User: The target is a phage protein from Lactococcus: MTPKQKLLNDIKEGMTNGSVTLSVDIVIPDMPRKETVINHRDNFLVKHDYYEKAYDDSLRLLTNSEIRIASYRIGTNYVEVPE

The starting binder is an antibody Fv: VH: DVQLQESGPSLVKPSQTLSLTCSVTGDEFNVMPKSWIRKFPGNRLEYMGYVNLNGKAFYNPSLKSRISITRDTSKNQYYLDLNSVTTEDTATYYCANGLGRYWGQGTLVTVSA VL: DIVLTQSPATLSVTPGNSVSLSCRASQSVGNYLHWYQQKSHESPRLLIKAASTRASGIPSRFSGSGSGTDFTLSINSVETEDFGMYFCQQTDSDYITFGGGTKLEIK

Predicted starting complex, target first:
Amino acid sequence: MTPKQKLLNDIKEGMTNGSVTLSVDIVIPDMPRKETVINHRDNFLVKHDYYEKAYDDSLRLLTNSEIRIASYRIGTNYVEVPE
Amino acid sequence: DVQLQESGPSLVKPSQTLSLTCSVTGDEFNVMPKSWIRKFPGNRLEYMGYVNLNGKAFYNPSLKSRISITRDTSKNQYYLDLNSVTTEDTATYYCANGLGRYWGQGTLVTVSA
Amino acid sequence: DIVLTQSPATLSVTPGNSVSLSCRASQSVGNYLHWYQQKSHESPRLLIKAASTRASGIPSRFSGSGSGTDFTLSINSVETEDFGMYFCQQTDSDYITFGGGTKLEIK
């Protein structure tokens, strides 16, 4: 299972298991701190479709592979994404 | 290719609010922080602030009482409002992506009575 | 605030010669120090990121070195299109700052 497939599956599971927030940690080049993007469950479907469209299987942005999802949390489920 | 374009007035009177718009094309809007930077006469650059991917802004402390940077992701635009301007605010204003990776063309704003 | 002090303020050079520009930070910024070029009537462009990495499309005559507080931009065999302003920038702090700039001009 690719990191992207796992993220998309975890978001779908979150829609059905009552998870309230999705928190995604994004690495942007030349910045010392990751950017954390927080979404409430009302946006899970929109974000699922966005990540499916915009990121590759390793969770790197298709238009700039220096930008990547390094980790995410949905409910109590925390996942680190391999480099 | 990311393209940024500033728009707004070129002349503002003292004590008024300077309002500028940056339009972003050629990349997904909300994948990098969005910045405003200005260049004074005499070639000094000042980083005014940026808005992060959650919409939280970080402002130059010297401007914090009078600056606002906001965004509208549905329009692929972000904005600068600078209140209570004086002639010392005369500068070329740039919008920039990724804290300075990509720059707009710049727009000269003159503050004069 | 992290203060970046650039020296010299003005540097006059004959094309073909090599130069070095200095940027000193008031506290360590690690390698989160970047160099920009601004020619007359143009927007700034990124030359060097993360102290030493050339940005895409930047000629190999530009190189950067240093870490912590002392940084150098080197230009080997200056060409006429290189004249203009050079700025350093730190992004180690959320309160991002620029140096005062070095003007590179023809001797």

Where do they meet?

Model: Every structure and outcome here is a computed prediction, plausible but unmeasured. H: and L: mark the binder's heavy and light chains, each numbered sequentially; unprefixed residues are the target's.

The site centres on the target loop from Ile28 to Arg33. L:Tyr32 lies against Asp30, Met31 and Pro32, and H:Leu99 meets Met31. H:Arg101 forms salt bridges with Asp30 and Glu66. CDR-H2 rests on the strand from Glu35 to Val37, while CDR-H1 reaches Ile28, Tyr50, Leu61 and Ile67.

User: Does H:Leu99→Phe confer improved recognition of the target?

Model: Yes, predicted recognition improves. This CDR-H3 residue packs against Met31 before and after, and a flat aromatic ring may suit methionine better than branched leucine does. Elsewhere, H:Asn52 gains packing and a hydrogen bond with Glu35, while H:Glu28 loses its hydrogen bond to Tyr50. This mutant becomes the running best.

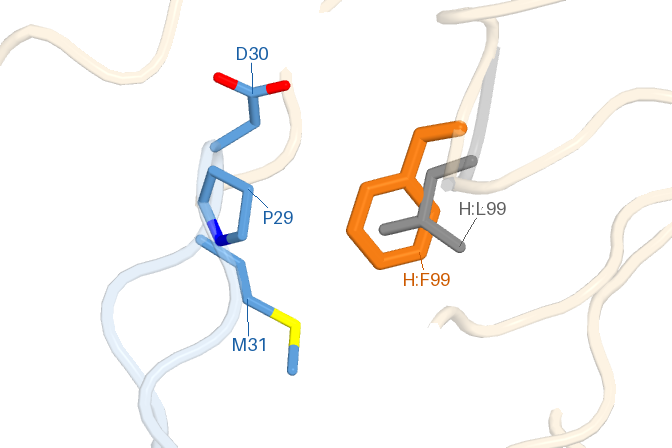
H:Leu99→Phe, with the old side chain gray, the new one orange, and target Pro29, Asp30 and Met31 blue. Each close-up shows one of several predicted models, with close polar atoms joined by dashes; some don't hold up in repeat predictions, and the text doesn't count them.

User: Would L:Tyr32→Leu disrupt binding to the target?

Model: Yes, predicted binding is severely disrupted. The CDR-L1 tyrosine spans Asp30, Met31 and Pro32, but with leucine the binder cannot be placed reliably. Hydrophobicity alone apparently cannot replace the broad ring, so tyrosine stays.

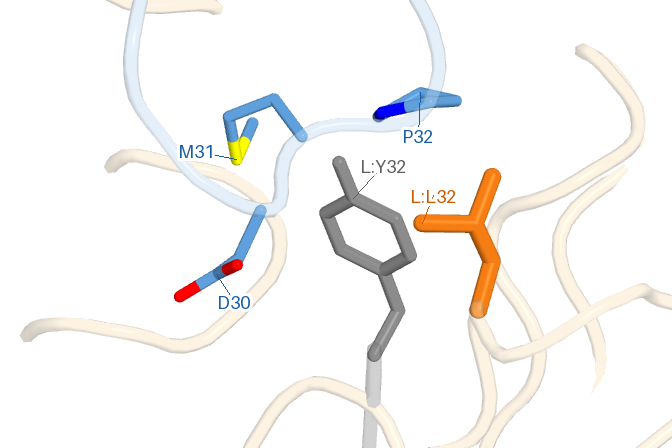
L:Tyr32→Leu beside target Asp30, Met31 and Pro32.

User: In which direction does L:Thr91→Phe push binding?

Model: Sharply downward, in the prediction. This CDR-L3 threonine hydrogen-bonds to the backbone of Asp30, and the mutant yields no convincing complex. Phenylalanine has no hydroxyl for that bond, and its bulk may also crowd the loop. The substitution is dropped.

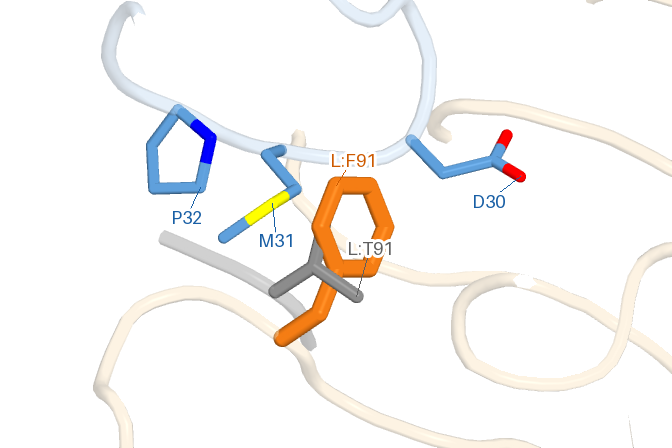
L:Thr91→Phe with target Asp30, Met31 and Pro32.

User: Which way does affinity for the target move with H:Phe99→Thr?

Model: Predicted affinity moves downward. Threonine still meets Met31, which H:Tyr50 now contacts too, but packing is lost between H:Asn52 and Glu35 and between H:Arg101 and Pro29. A small polar side chain probably fills this space less well, and phenylalanine is kept.

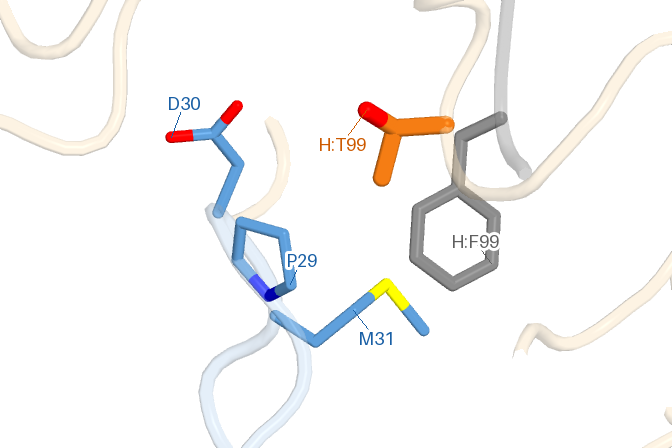
H:Phe99→Thr beside target Pro29, Asp30 and Met31.

User: Say we engineer H:Tyr50→Phe + L:Tyr32→Phe into the binder. Gain, loss, or no real change in binding?

Model: A predicted loss. Each substitution removes a hydroxyl. In CDR-H2, H:Tyr50 grazes Glu35, and its replacement grazes Met31. L:Phe32 keeps the tyrosine's contacts with Asp30, Met31 and Pro32, while H:Val31 comes away from Ile67. Either hydroxyl could matter, and both tyrosines stay.

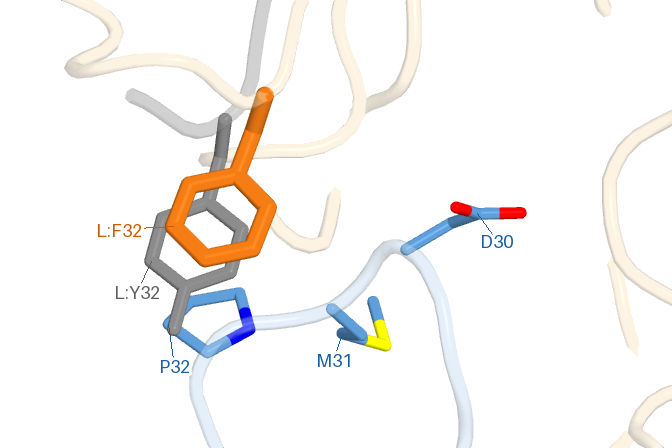
L:Tyr32→Phe with target Asp30, Met31 and Pro32.

User: Does H:Leu53→Phe + L:Tyr32→Phe improve recognition of the target?

Model: No, modelled recognition worsens. H:Phe53 in CDR-H2 keeps leucine's contacts with Glu35 and Val37 and adds Ile26, and L:Phe32 still covers the loop. However, H:Glu28 loses a hydrogen bond to Thr63, and H:Asn52 stops packing against Glu35. Both mutants containing L:Phe32 fall behind, which hints that the hydroxyl is useful, though neither isolates it. The running best is unchanged.

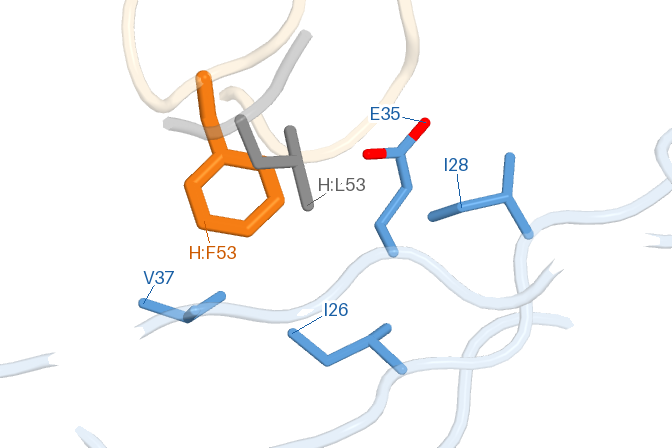
H:Leu53→Phe among target Ile26, Ile28, Glu35 and Val37.

User: Would L:Ser93→Arg disrupt binding?

Model: No, predicted binding looks undisturbed. Either side chain at this CDR-L3 position only brushes Arg33, which may be why the added length and positive charge matter little. The running best keeps serine.

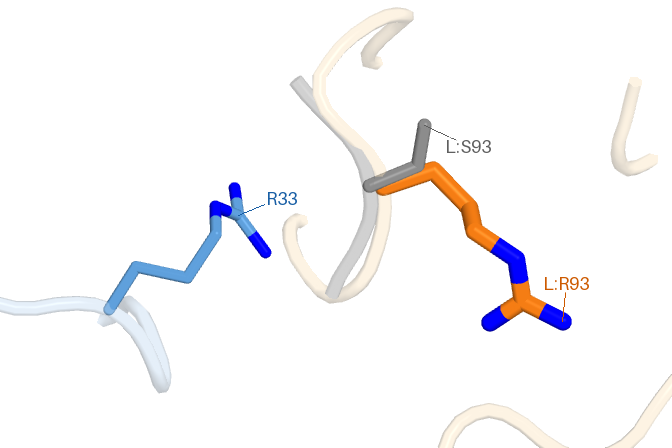
L:Ser93→Arg near target Arg33.

User: In which direction does L:Asp92→Tyr + L:Asp94→Thr push binding?

Model: Upward, as modelled. In CDR-L3, L:Tyr92 retains the hydrogen bond from its own backbone to Arg33 and adds packing against Pro32. L:Thr94 only skims Arg33, giving up the aspartate's packing and salt bridge. At Thr63, packing by H:Asp27 replaces the hydrogen bond from H:Glu28.

Aromatic rings sit well against proline, and that may outweigh the lost charge pair, but neither substitution can be credited alone. Both enter the running best.

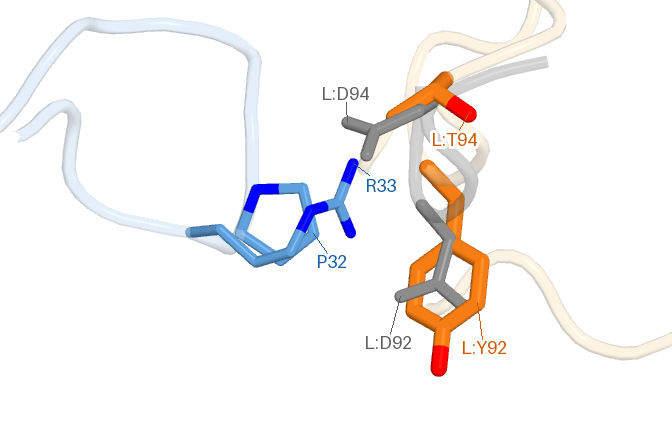
L:Asp92→Tyr + L:Asp94→Thr beside target Pro32 and Arg33.

User: Which way does affinity move with H:Phe99→Asp + L:Tyr32→Val?

Model: Computed affinity falls steeply. In the running best, H:Phe99 packs against both Asp30 and Met31, whereas aspartate hardly reaches Met31 and Asn64. L:Val32 has no lasting contact with the target. H:Pro33 and H:Tyr50 pick up Met31, and the H:Leu53 backbone bonds to Glu35, but heavy-chain packing against Pro29 and Thr63 is lost.

Removing both rings probably leaves the loop poorly supported, and a negative charge near Asp30 may add repulsion. Neither substitution is kept.

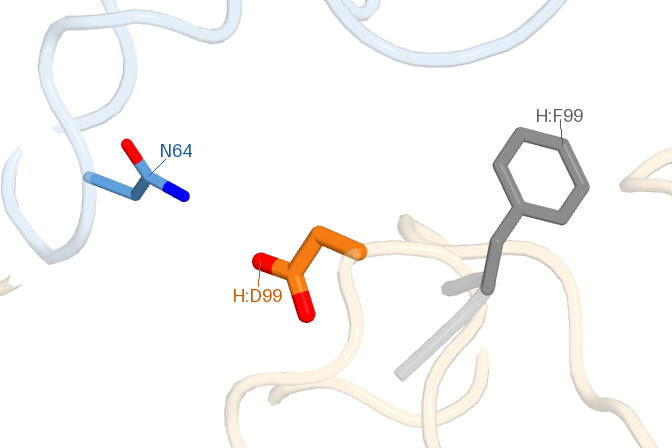
H:Phe99→Asp with target Asn64, the old binder laid onto the new pose.

User: Say we introduce H:Phe99→Pro. Gain, loss, or no real change?

Model: A large predicted loss. Proline gives up Asp30 and only grazes Met31. L:Lys49 gains contact with Asp30, but CDR-H1 suffers: H:Asp27 parts from Thr63, H:Val31 from Ile67, and H:Met32 from Pro29. Proline lacks phenylalanine's reach, and its constrained backbone may also reshape CDR-H3. The running best stands.

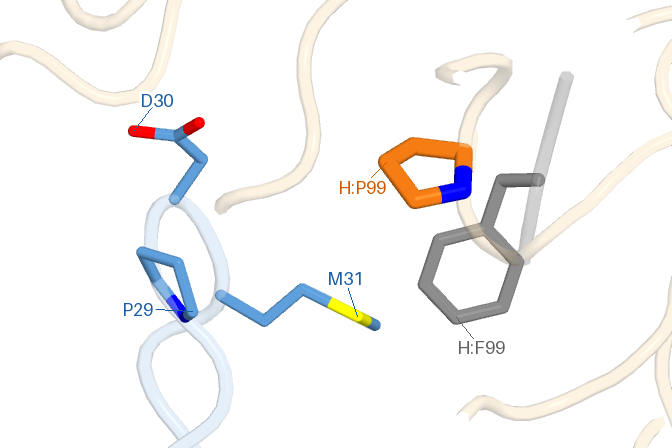
H:Phe99→Pro beside target Pro29, Asp30 and Met31.

User: Does L:Tyr32→Ser confer improved recognition?

Model: No, recognition is predicted to be far worse, and no dependable binding arrangement emerges. Serine offers a hydroxyl but is presumably too short to cover Asp30, Met31 and Pro32. Tyrosine is retained.

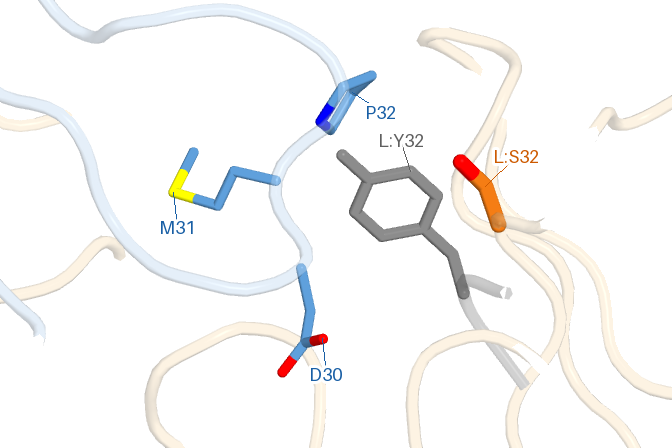
L:Tyr32→Ser with target Asp30, Met31 and Pro32.

User: Would L:Tyr32→Ile disrupt binding?

Model: Yes, modelled binding is badly disrupted. The binder's placement is too uncertain to assign new contacts. As with leucine, a branched aliphatic side chain seems a poor substitute for a flat ring across the loop, so the substitution is discarded.

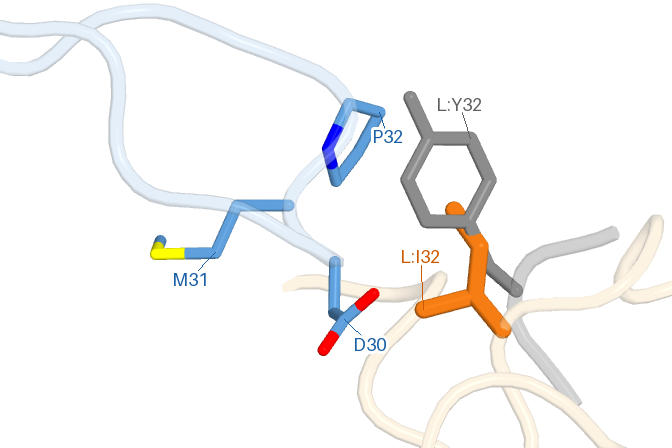
L:Tyr32→Ile beside target Asp30, Met31 and Pro32.

User: In which direction does H:Phe99→Tyr push binding?

Model: Downward, by prediction. Tyrosine holds Met31 but loses Asp30. H:Asn54 gains a hydrogen bond to the Ile38 backbone, while H:Asp27, H:Val31 and H:Asn52 lose their packing against Thr63, Ile67 and Glu35, respectively. The space that suits phenylalanine may not accept an extra polar hydroxyl without shifting the heavy chain. Phenylalanine stays.

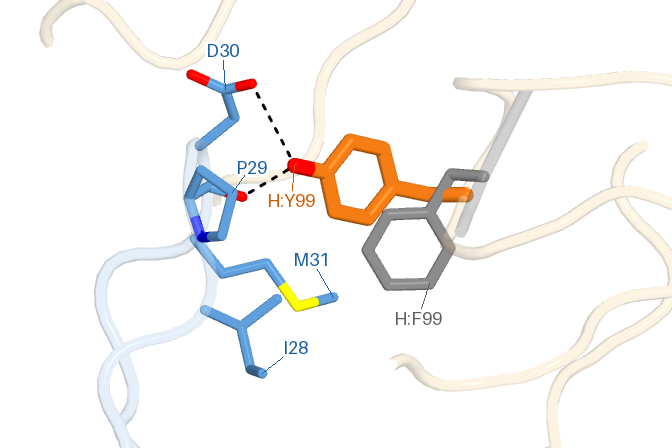
H:Phe99→Tyr with target Ile28, Pro29, Asp30 and Met31.

User: Which way does affinity move with H:Asn54→Gln?

Model: Predicted affinity moves upward. This CDR-H2 asparagine hydrogen-bonds to the backbone of Thr36, whereas glutamine bonds to that of Ile38, farther along the strand. Neighbouring H:Leu53 also gains packing against Ile28. The extra methylene may let the amide reach the strand while the leucine settles closer. Glutamine joins the running best.

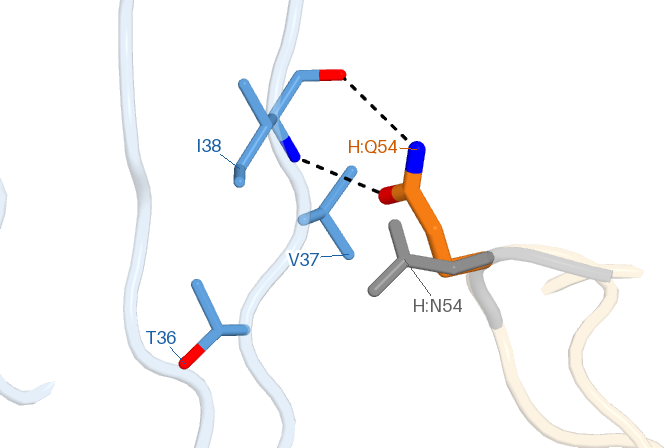
H:Asn54→Gln alongside target Thr36, Val37 and Ile38.

User: Say we engineer in L:Leu33→Phe. Gain, loss, or no real change?

Model: No real change is predicted. Although this CDR-L1 position adjoins L:Tyr32, neither side chain makes sustained contact with the target. The extra bulk seems tolerated without benefit, and leucine remains.

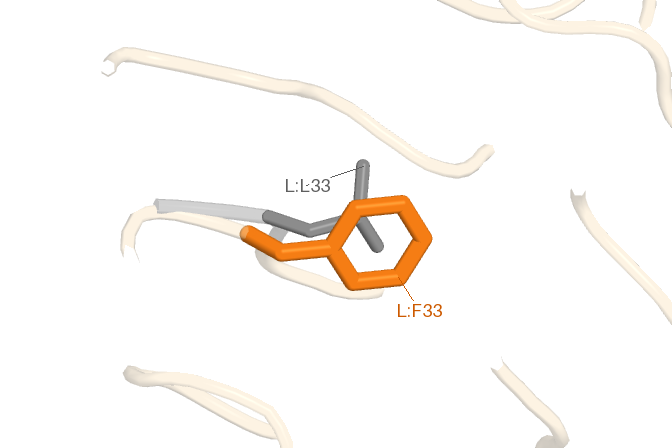
L:Leu33→Phe, with no target residue close enough to be drawn.

User: Does H:Arg101→Leu + L:Tyr32→Leu improve recognition?

Model: No, predicted recognition worsens greatly, leaving no trustworthy complex. H:Arg101 in CDR-H3 packs against Pro29 and forms salt bridges with Asp30 and Glu66, which uncharged leucine cannot do. However, L:Tyr32→Leu is already very damaging alone in an earlier design, so the cost of losing the arginine is unknown. Neither substitution is carried forward.

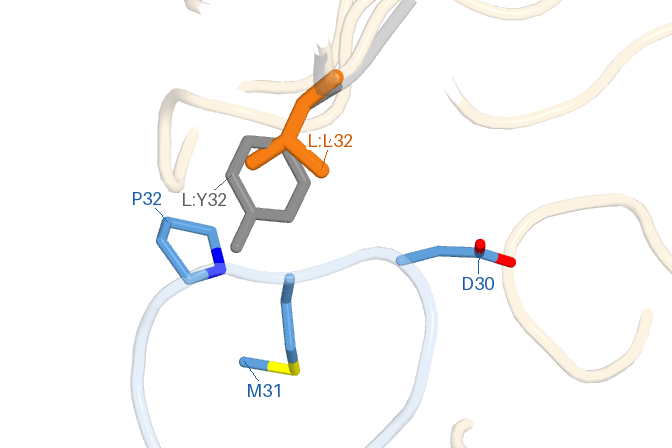
L:Tyr32→Leu with target Asp30, Met31 and Pro32, the mutant laid onto the earlier design's pose.

User: Which design is best overall?

Model: The one carrying H:Asn54→Gln + H:Leu99→Phe + L:Asp92→Tyr + L:Asp94→Thr. It is predicted to bind far better than the starting binder, and its interface is modelled with confidence.

Its sequence is: VH: DVQLQESGPSLVKPSQTLSLTCSVTGDEFNVMPKSWIRKFPGNRLEYMGYVNLQGKAFYNPSLKSRISITRDTSKNQYYLDLNSVTTEDTATYYCANGFGRYWGQGTLVTVSA VL: DIVLTQSPATLSVTPGNSVSLSCRASQSVGNYLHWYQQKSHESPRLLIKAASTRASGIPSRFSGSGSGTDFTLSINSVETEDFGMYFCQQTYSTYITFGGGTKLEIK

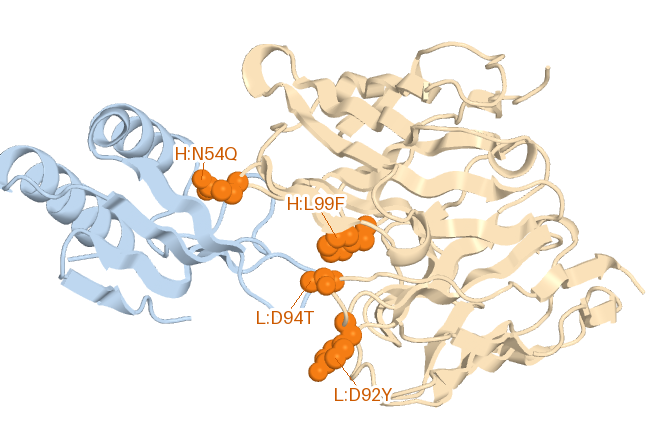
The whole final complex, with the target pale blue, the binder pale orange, and side chains that differ from the start as orange spheres.

User: What does this target want from a binder?

Model: The predictions favor aromatic rings around Asp30, Met31 and Pro32. The clearest cases are L:Tyr32 across that stretch and H:Phe99 against Asp30 and Met31. L:Tyr92 against Pro32 is favored together with L:Thr94, even without the salt bridge to Arg33. Along the strand, they favor the longer amide of H:Gln54, beside hydrophobic H:Leu53 and the hydrogen bond from H:Asn52 to Glu35.

The best design also keeps the small hydrogen-bonding L:Thr91 and the ring of L:His34 at Asp30. Positive charges face the acidic patch, H:Arg101 at Asp30 and Glu66 and framework L:Lys49 at Glu66, while nonpolar CDR-H1 residues cover Ile28, Pro29, Leu61 and Ile67. Of these, only L:Thr91 is varied on its own.

The predictions argue against small or aliphatic replacements for L:Tyr32, a bulky ring in place of L:Thr91, and proline or polar replacements for H:Phe99, even tyrosine. The larger side chains tried at L:Ser93 and L:Leu33, which scarcely engage the target, bring no expected benefit.